The target is a VCBS domain-containing protein from Shewanella.

Target sequence: LAAGFSVDNSGWIYDIANSLVQFLAVGETITLSFDVTVDDGNGGTDTDTVTVTITGTNDAPVLSIDMSGAVTEDVDVVAGMLSDSGVLSFTDVDINDSHSVGSSYNGDVLWSGGALDQATQDALAAGFSVDNSGWSYDIANSLVQFLAVGETITLSFDVTVDDGNGGTDTDTVTVTITGTNDAPVLSID

Starting nanobody, numbered sequentially along the chain: ELQLVESGGGLVQAGGSLTVSCAASGRTSGIHAMAWSRQAPGKERELVAGIANNGYTFYADTVKGRFTISRDNAKNTLYLQMNSLKPEDTAMYYCAAIASRGRGRGGHEAYWGQGTQVTVSG

Modelled complex:
Amino acid sequence: LAAGFSVDNSGWIYDIANSLVQFLAVGETITLSFDVTVDDGNGGTDTDTVTVTITGTNDAPVLSIDMSGAVTEDVDVVAGMLSDSGVLSFTDVDINDSHSVGSSYNGDVLWSGGALDQATQDALAAGFSVDNSGWSYDIANSLVQFLAVGETITLSFDVTVDDGNGGTDTDTVTVTITGTNDAPVLSID
Amino acid sequence: ELQLVESGGGLVQAGGSLTVSCAASGRTSGIHAMAWSRQAPGKERELVAGIANNGYTFYADTVKGRFTISRDNAKNTLYLQMNSLKPEDTAMYYCAAIASRGRGRGGHEAYWGQGTQVTVSG
Repeated sequence: LAAGFSVDNSGWIYDIANSLVQFLAVGETITLSFDVTVDDGNGGTDTDTVTVTITGTNDAPVLSIDMSGAVTEDVDVVAGMLSDSGVLSFTDVDINDSHSVGSSYNGDVLWSGGALDQATQDALAAGFSVDNSGWSYDIANSLVQFLAVGETITLSFDVTVDDGNGGTDTDTVTVTITGTNDAPVLSID
Repeated sequence: ELQLVESGGGLVQAGGSLTVSCAASGRTSGIHAMAWSRQAPGKERELVAGIANNGYTFYADTVKGRFTISRDNAKNTLYLQMNSLKPEDTAMYYCAAIASRGRGRGGHEAYWGQGTQVTVSG
């Protein structure tokens, strides 16, 4: 680290390879002090201290994720459910980091056929889940029986990988729900 | 291989309560939702209640307010508490686990238990 310091008559430079300081966590610092003495050649000298502060940063993880999901009313129903899923992965140059993955609903549900009541919006948003290897979307097929042919509902979720050291990466998954020609129902039974 | 075994069915009088359970064993990885479905004689199997891995629950309209689904992850057991039972609730009750077998929408399938009979008299 000290070898990075140099000085000449016009000033000083501190220059080191980034790899030499990668051990610093976010916000950690190293402070180096160098005494610089200038001799005027006439028996006079002047000494001053130059302080160099190196601050650590964290390399953020890089998230790769399947960014779209889709389910269609009455299509590929499994145990009464409409389901889709996607994979996710992430890389991080700091192999010592412990990673977590979470999601957040963006509050953006939109039905092409009109307004949704709050209970329906909440139920549609609750279908999304994520872990370190993937995401899934699961809703009851009955929840969306009101959709007419060609109508859609869209909603999106931010998925964030967090390395526990202040590094994050976020991508958005958009889920589209498409209606079929068996809506609207509905006889009152 | 994943195995689902239901238990707790039986005969109960209208207005009564019953809990059925479903023990999961074997390979449980890849499951992202579980459900109870039922099939009455002469009728199609219908979803009764479901629970996703995030804990969200949903119910058929015909049982909402009377039935409660829950899951004990430590015991790998799914429960259905059925209150205020009616003769119309008489059916074979099946536990299902919904799992990914591959990518995309068509790569999901249900694994089913053998069922447990619930009979509501009166």

All structures and binding effects described here are computed predictions, not measurements.

What happens with R105H/H108S in the binder's CDR3, where R105 rests against target D84 and H108 against target S83, D84 and S85? The variant is predicted to bind more tightly and becomes the parent sequence. H105 hydrogen-bonds to target D84 and the backbone of S68 and S85, and lies against W135, while S108 only grazes the target. The new bonds may explain the gain, though neither mutation is tested alone.

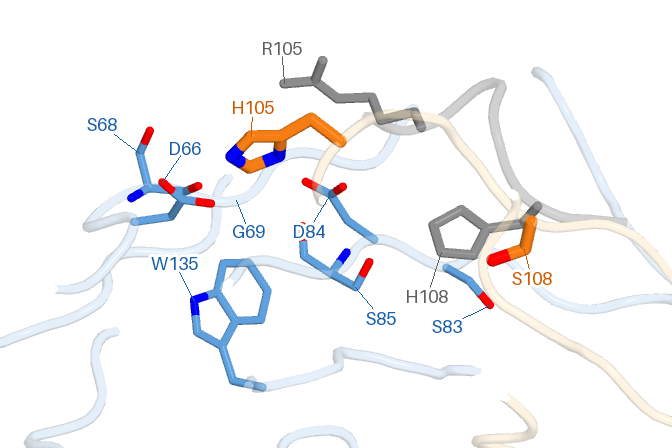
R105H/H108S near target S68, D84, S85 and W135, with old side chains gray, new ones orange and target residues blue. Only one of the repeated predictions is pictured each time, with dashes for its possible hydrogen bonds; the text counts only contacts that most of the models share.

How does N54F/S100N fare, given that N54 in CDR2 hydrogen-bonds to the backbone of target A126 and F128, and S100 in CDR3 to target S85? It scores below the parent sequence. N100 keeps the bond to S85, and binder N53 gains one to target S129, but F54 merely leans on S129. A phenyl ring cannot replace an amide's hydrogen bonds, which is the likely cost.

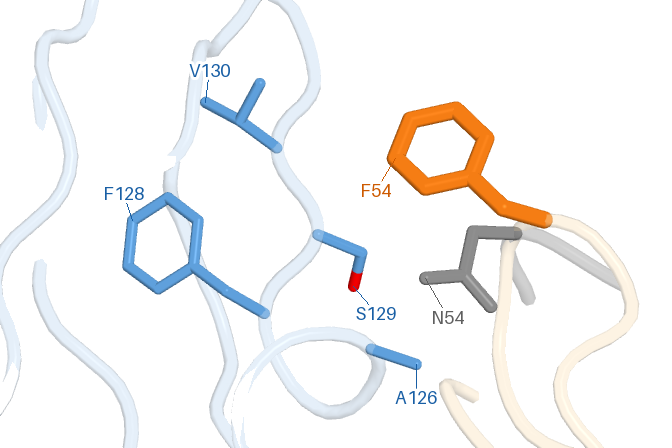
N54F beside target A126, F128 and S129.

Binder I98 in CDR3 sits against target V78, A79 and M81, while H105 bonds to target S68, D84 and S85. What does I98V/H105E do? It is expected to reduce affinity, and the variant cannot be placed reliably on the target. Valine may fill the hydrophobic patch less well, and glutamate may be repelled by D84.

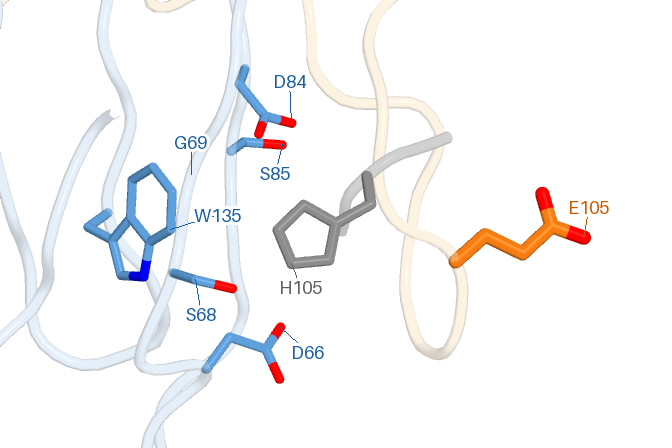
H105E laid onto the parent's pose, near target D66, D84 and W135.

What if N54E/H105T changes both the asparagine bonded to target A126 and F128 and the histidine bonded to target S68, D84 and S85? Predicted binding is weaker. E54 only rests on target S129, and T105 brushes target V87. The pose shifts, with binder G107 bonding to target S85 and binder A110 meeting target V78, while binder I98 leaves target A79. The added contacts apparently fail to repay the lost hydrogen bonds.

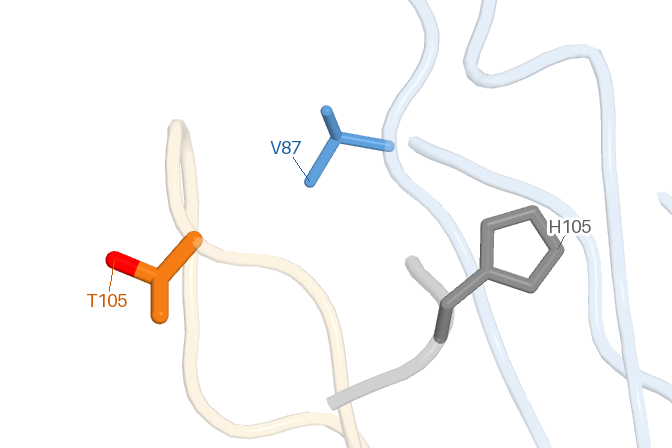
H105T beside target V87.

Binder A35 in CDR1 lies just within reach of target A79. How does A35M/H105R compare, enlarging it while replacing the histidine at target D84 and S85? It scores far below the parent sequence, with no dependable pose. The starting design accommodates R105, so suspicion falls on methionine crowding the interface, although the pair does not isolate it.

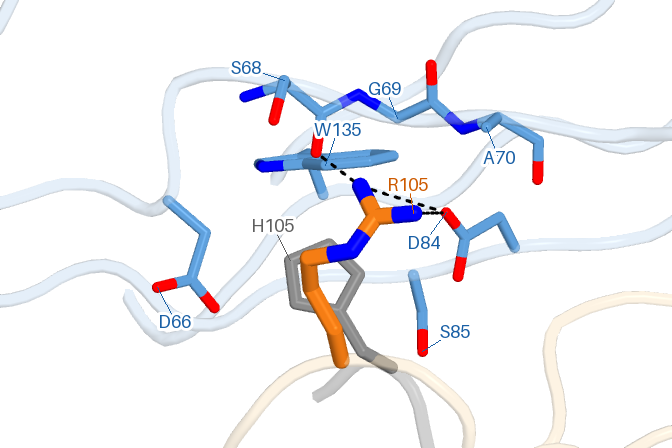
H105R near target D66, S68, D84 and W135.

What comes of H32S/I98S, when H32 in CDR1 contacts target S136 and hydrogen-bonds to D138, and I98 covers target V78, A79 and M81? The variant is predicted to bind much more weakly, and its placement is uncertain. Serine is probably too short to stand in for histidine, too small and polar to stand in for isoleucine, or both.

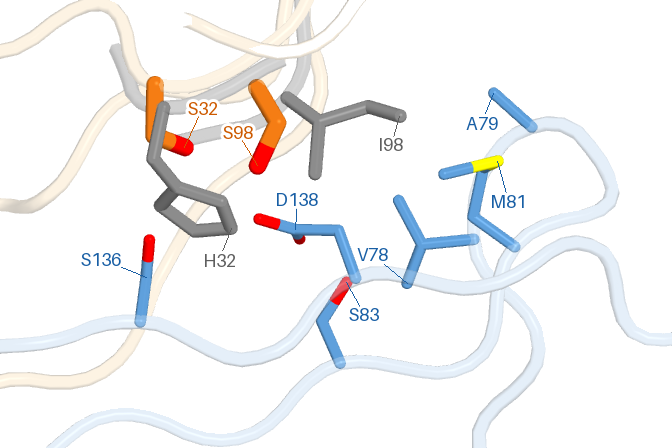
H32S/I98S laid onto the parent's pose, with target V78, M81, S136 and D138.

And H32P/F58Y, which alters the same partner of target D138 along with the CDR2 ring lying on target M81 and A140? This pair is expected to reduce affinity sharply. No trustworthy pose emerges, so only general chemistry offers a guide. Proline loses histidine's hydrogen bonding and constrains the loop, while tyrosine brings a hydroxyl to a nonpolar contact.

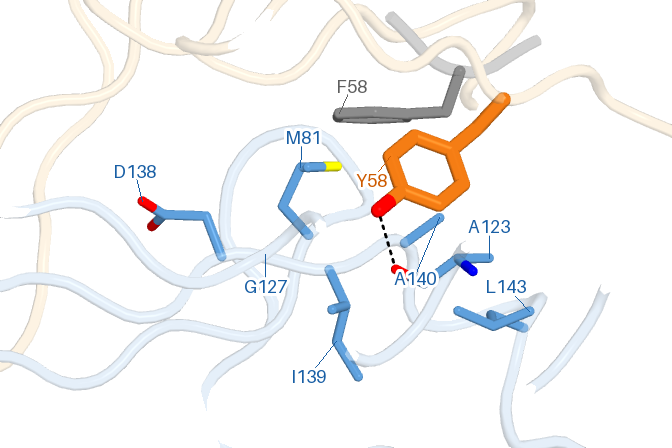
F58Y near target M81, D138 and A140.

Y56 in the binder's CDR2 lies against A123 and A126 on a target helix. What is the effect of Y56M alone? Predicted binding is far weaker, and no clear bound arrangement is found. A broad, rigid ring plausibly covers these two small alanines in a way that flexible methionine cannot.

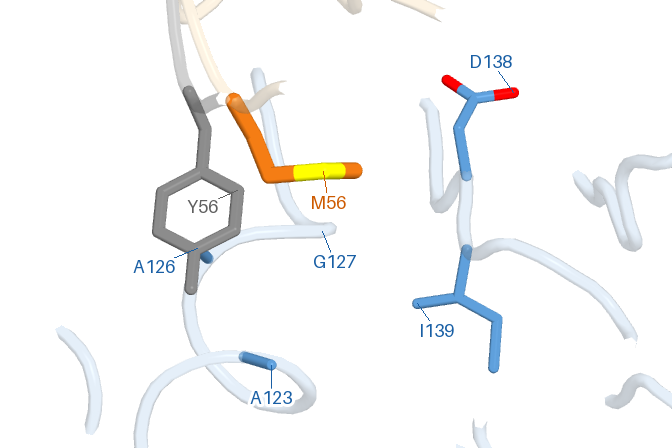
Y56M beside target A123, A126 and G127.

Neither N53 in the binder's CDR2 nor G106 in its CDR3 touches the target consistently. What follows from N53R/G106R? The variant scores above the parent sequence and takes its place. R53 forms a salt bridge with target D131 and hydrogen-bonds to S129 and S136. R106 forms a salt bridge with target D84, bonds to the backbone of S68 and S85, and contacts D66 and G86.

The pose shifts as well. Binder G107 gains a backbone bond to target S85, binder I98 trades target A79 for S83, and binder S100 and H105 lose their hydrogen bonds to the target. Long, positive side chains seem to suit these two acidic sites, though their separate shares are unknown.

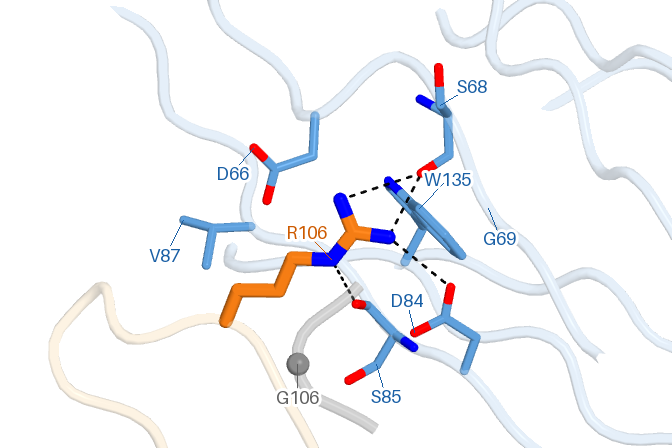
G106R near target D66, S68, D84 and S85.

With binder I98 now on target V78, M81 and S83, and H105 only skimming target V87, where does I98Q/H105V land? It is predicted to bind more weakly than the new parent sequence. V105 remains marginal, and Q98 keeps V78 and S83 but loses M81, which binder A35 now contacts. Weaker hydrophobic packing at position 98 is the likelier cause.

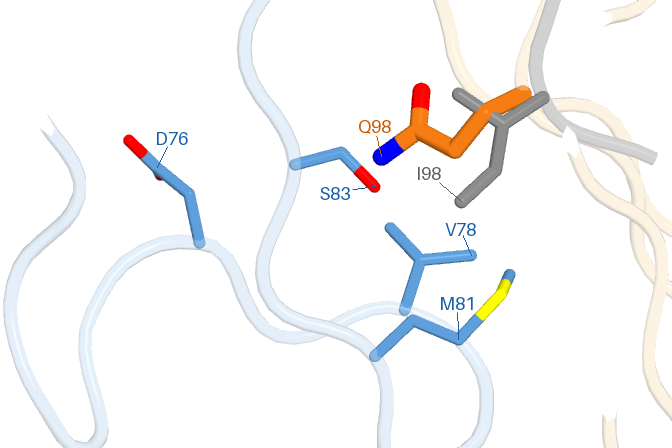
I98Q beside target V78, M81 and S83.

What about I98A/S108G, trimming both that isoleucine on target V78, M81 and S83 and a serine that now hydrogen-bonds to target S85? The variant falls far below the parent sequence and has no reliable pose. Alanine could leave a gap over the hydrophobic patch, while glycine removes a hydroxyl and may loosen CDR3.

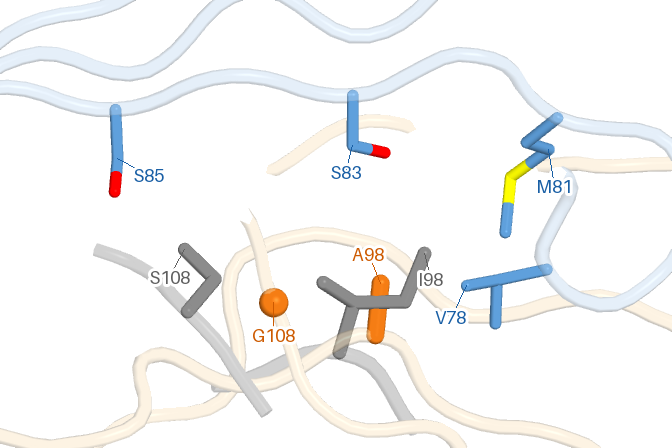
I98A/S108G with target V78, M81, S83 and S85.

How does the interface respond to A35F/S108L, which enlarges the alanine lightly touching target A79 and M81 and the serine bonded to target S85? A large drop in affinity is expected, and the binder's position is left unresolved. Phenylalanine may not fit at position 35, and leucine cannot make serine's side-chain hydrogen bond.

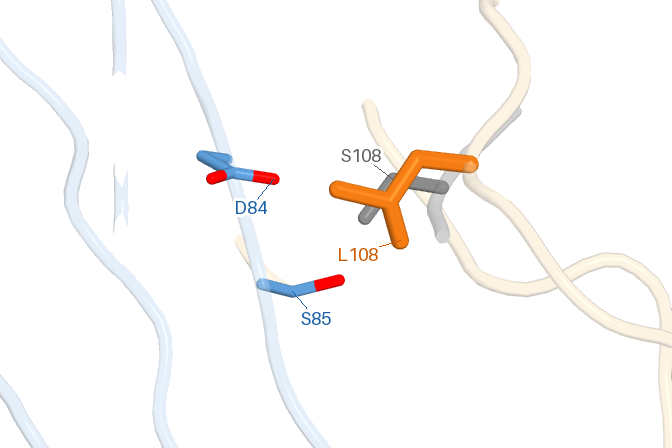
S108L laid onto the parent's pose, beside target D84 and S85.

Binder R53 engages target S129, D131 and S136, and S108 bonds to target S85. What does R53N/S108V change? Modelled binding is weaker. N53 hardly reaches S129, whereas V108 settles against target S83, D84 and S85, and binder G107 gains a backbone-to-backbone bond with S85. Because valine still finds contacts, losing the arginine's network looks like the main cost.

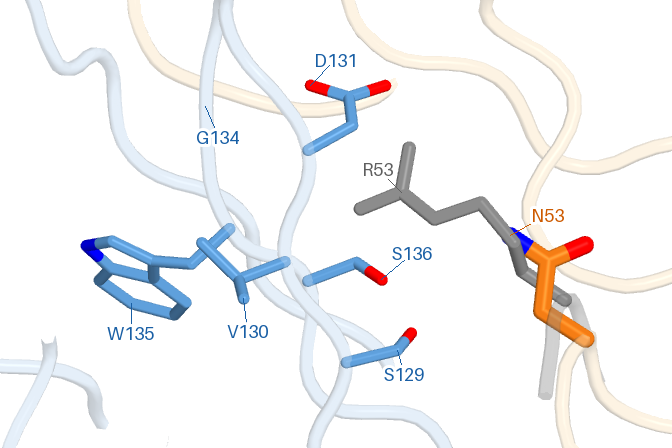
R53N near target S129, D131 and S136.

What does A35I do by itself, at the alanine on the fringe of target A79 and M81? It scores far below the parent sequence, without a credible pose. This single mutation agrees with the paired variants carrying methionine or phenylalanine here. Position 35 probably has little room, either against the target or within the nanobody itself.

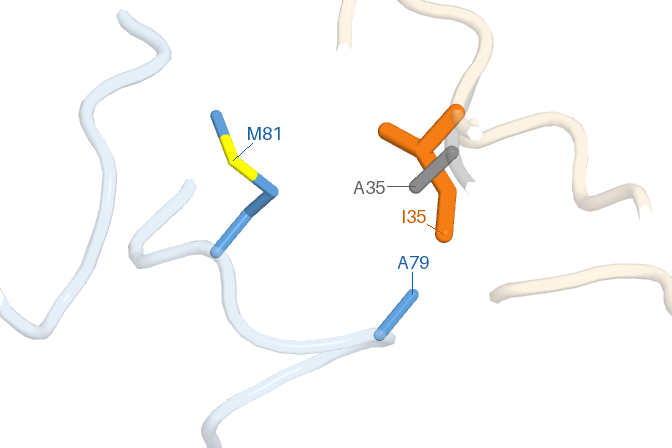
A35I beside target A79 and M81.

Another binder alanine, A52 in CDR2, makes only glancing contact with target D138. How does A52L turn out? It is predicted to bind far more tightly and becomes the parent sequence. L52 fits against target G127 and D138, and binder R53 adds a contact with target V130, while framework L47 gives up one with target A79. Leucine likely fills space beside G127, which has no side chain. A lightly touching alanine can thus mark either a tight spot or a vacancy.

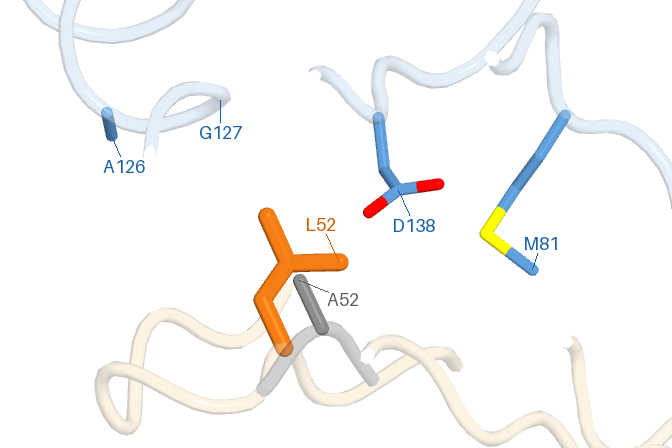
A52L near target M81, G127 and D138.

What results from H32N/A110L, where H32 contacts target S136 and bonds to D138, and A110 in CDR3 rests on target V78? The pair is expected to reduce affinity greatly, and no well-defined complex is predicted. Asparagine may miss the geometry of histidine's bond, or leucine may crowd V78.

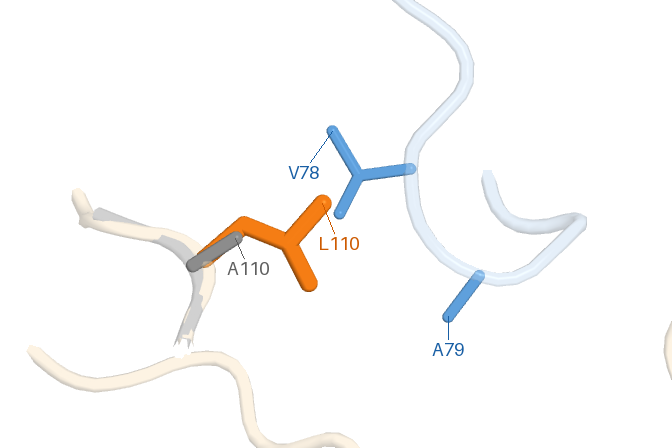
A110L laid onto the parent's pose, beside target V78 and A79.

The best design overall carries A52L/N53R/R105H/G106R/H108S. It has a confidently modelled interface and is predicted to bind far more tightly than the starting nanobody.

Final sequence: ELQLVESGGGLVQAGGSLTVSCAASGRTSGIHAMAWSRQAPGKERELVAGILRNGYTFYADTVKGRFTISRDNAKNTLYLQMNSLKPEDTAMYYCAAIASRGRGHRGSEAYWGQGTQVTVSG

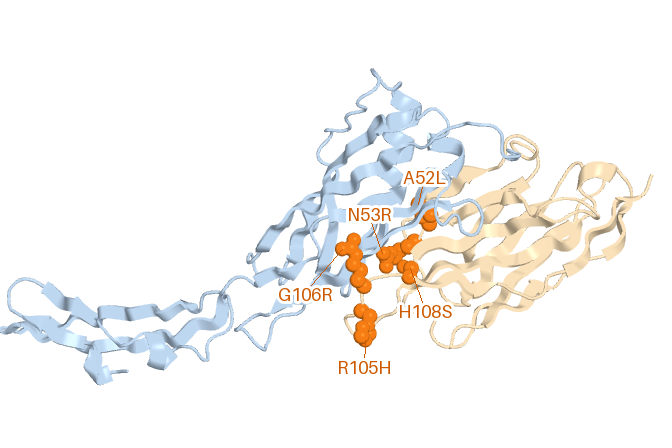
The whole final complex, with the target pale blue, the binder pale orange and side chains that differ from the start as orange spheres.

Against this target, the predictions favor hydrophobic packing combined with arginines that reach exposed aspartates. Binder R53 pairs with target D131 and binder R106 with target D84, each also bonding to nearby target backbone. Polar side chains suit three other sites: binder H32 at target D138, binder N54 at the backbone of target A126 and F128, and binder S108 at target S85. Binder position 105 makes little contact once R106 is present.

For packing, they favor leucine at binder position 52 against target G127 and D138, tyrosine at 56 over the target's helical alanines, and isoleucine at 98 on target V78 and M81. Binder A33, L47, F58, A110 and W112 complete the cover of the target stretch from V78 to M81.

The clearest things to avoid are bulk at binder position 35 and exchanging the ring at 56 for a flexible chain. Paired mutations also argue, less directly, against a smaller or polar residue at 98, against replacing H32, R53 or N54, and against placing a negative charge near target D84.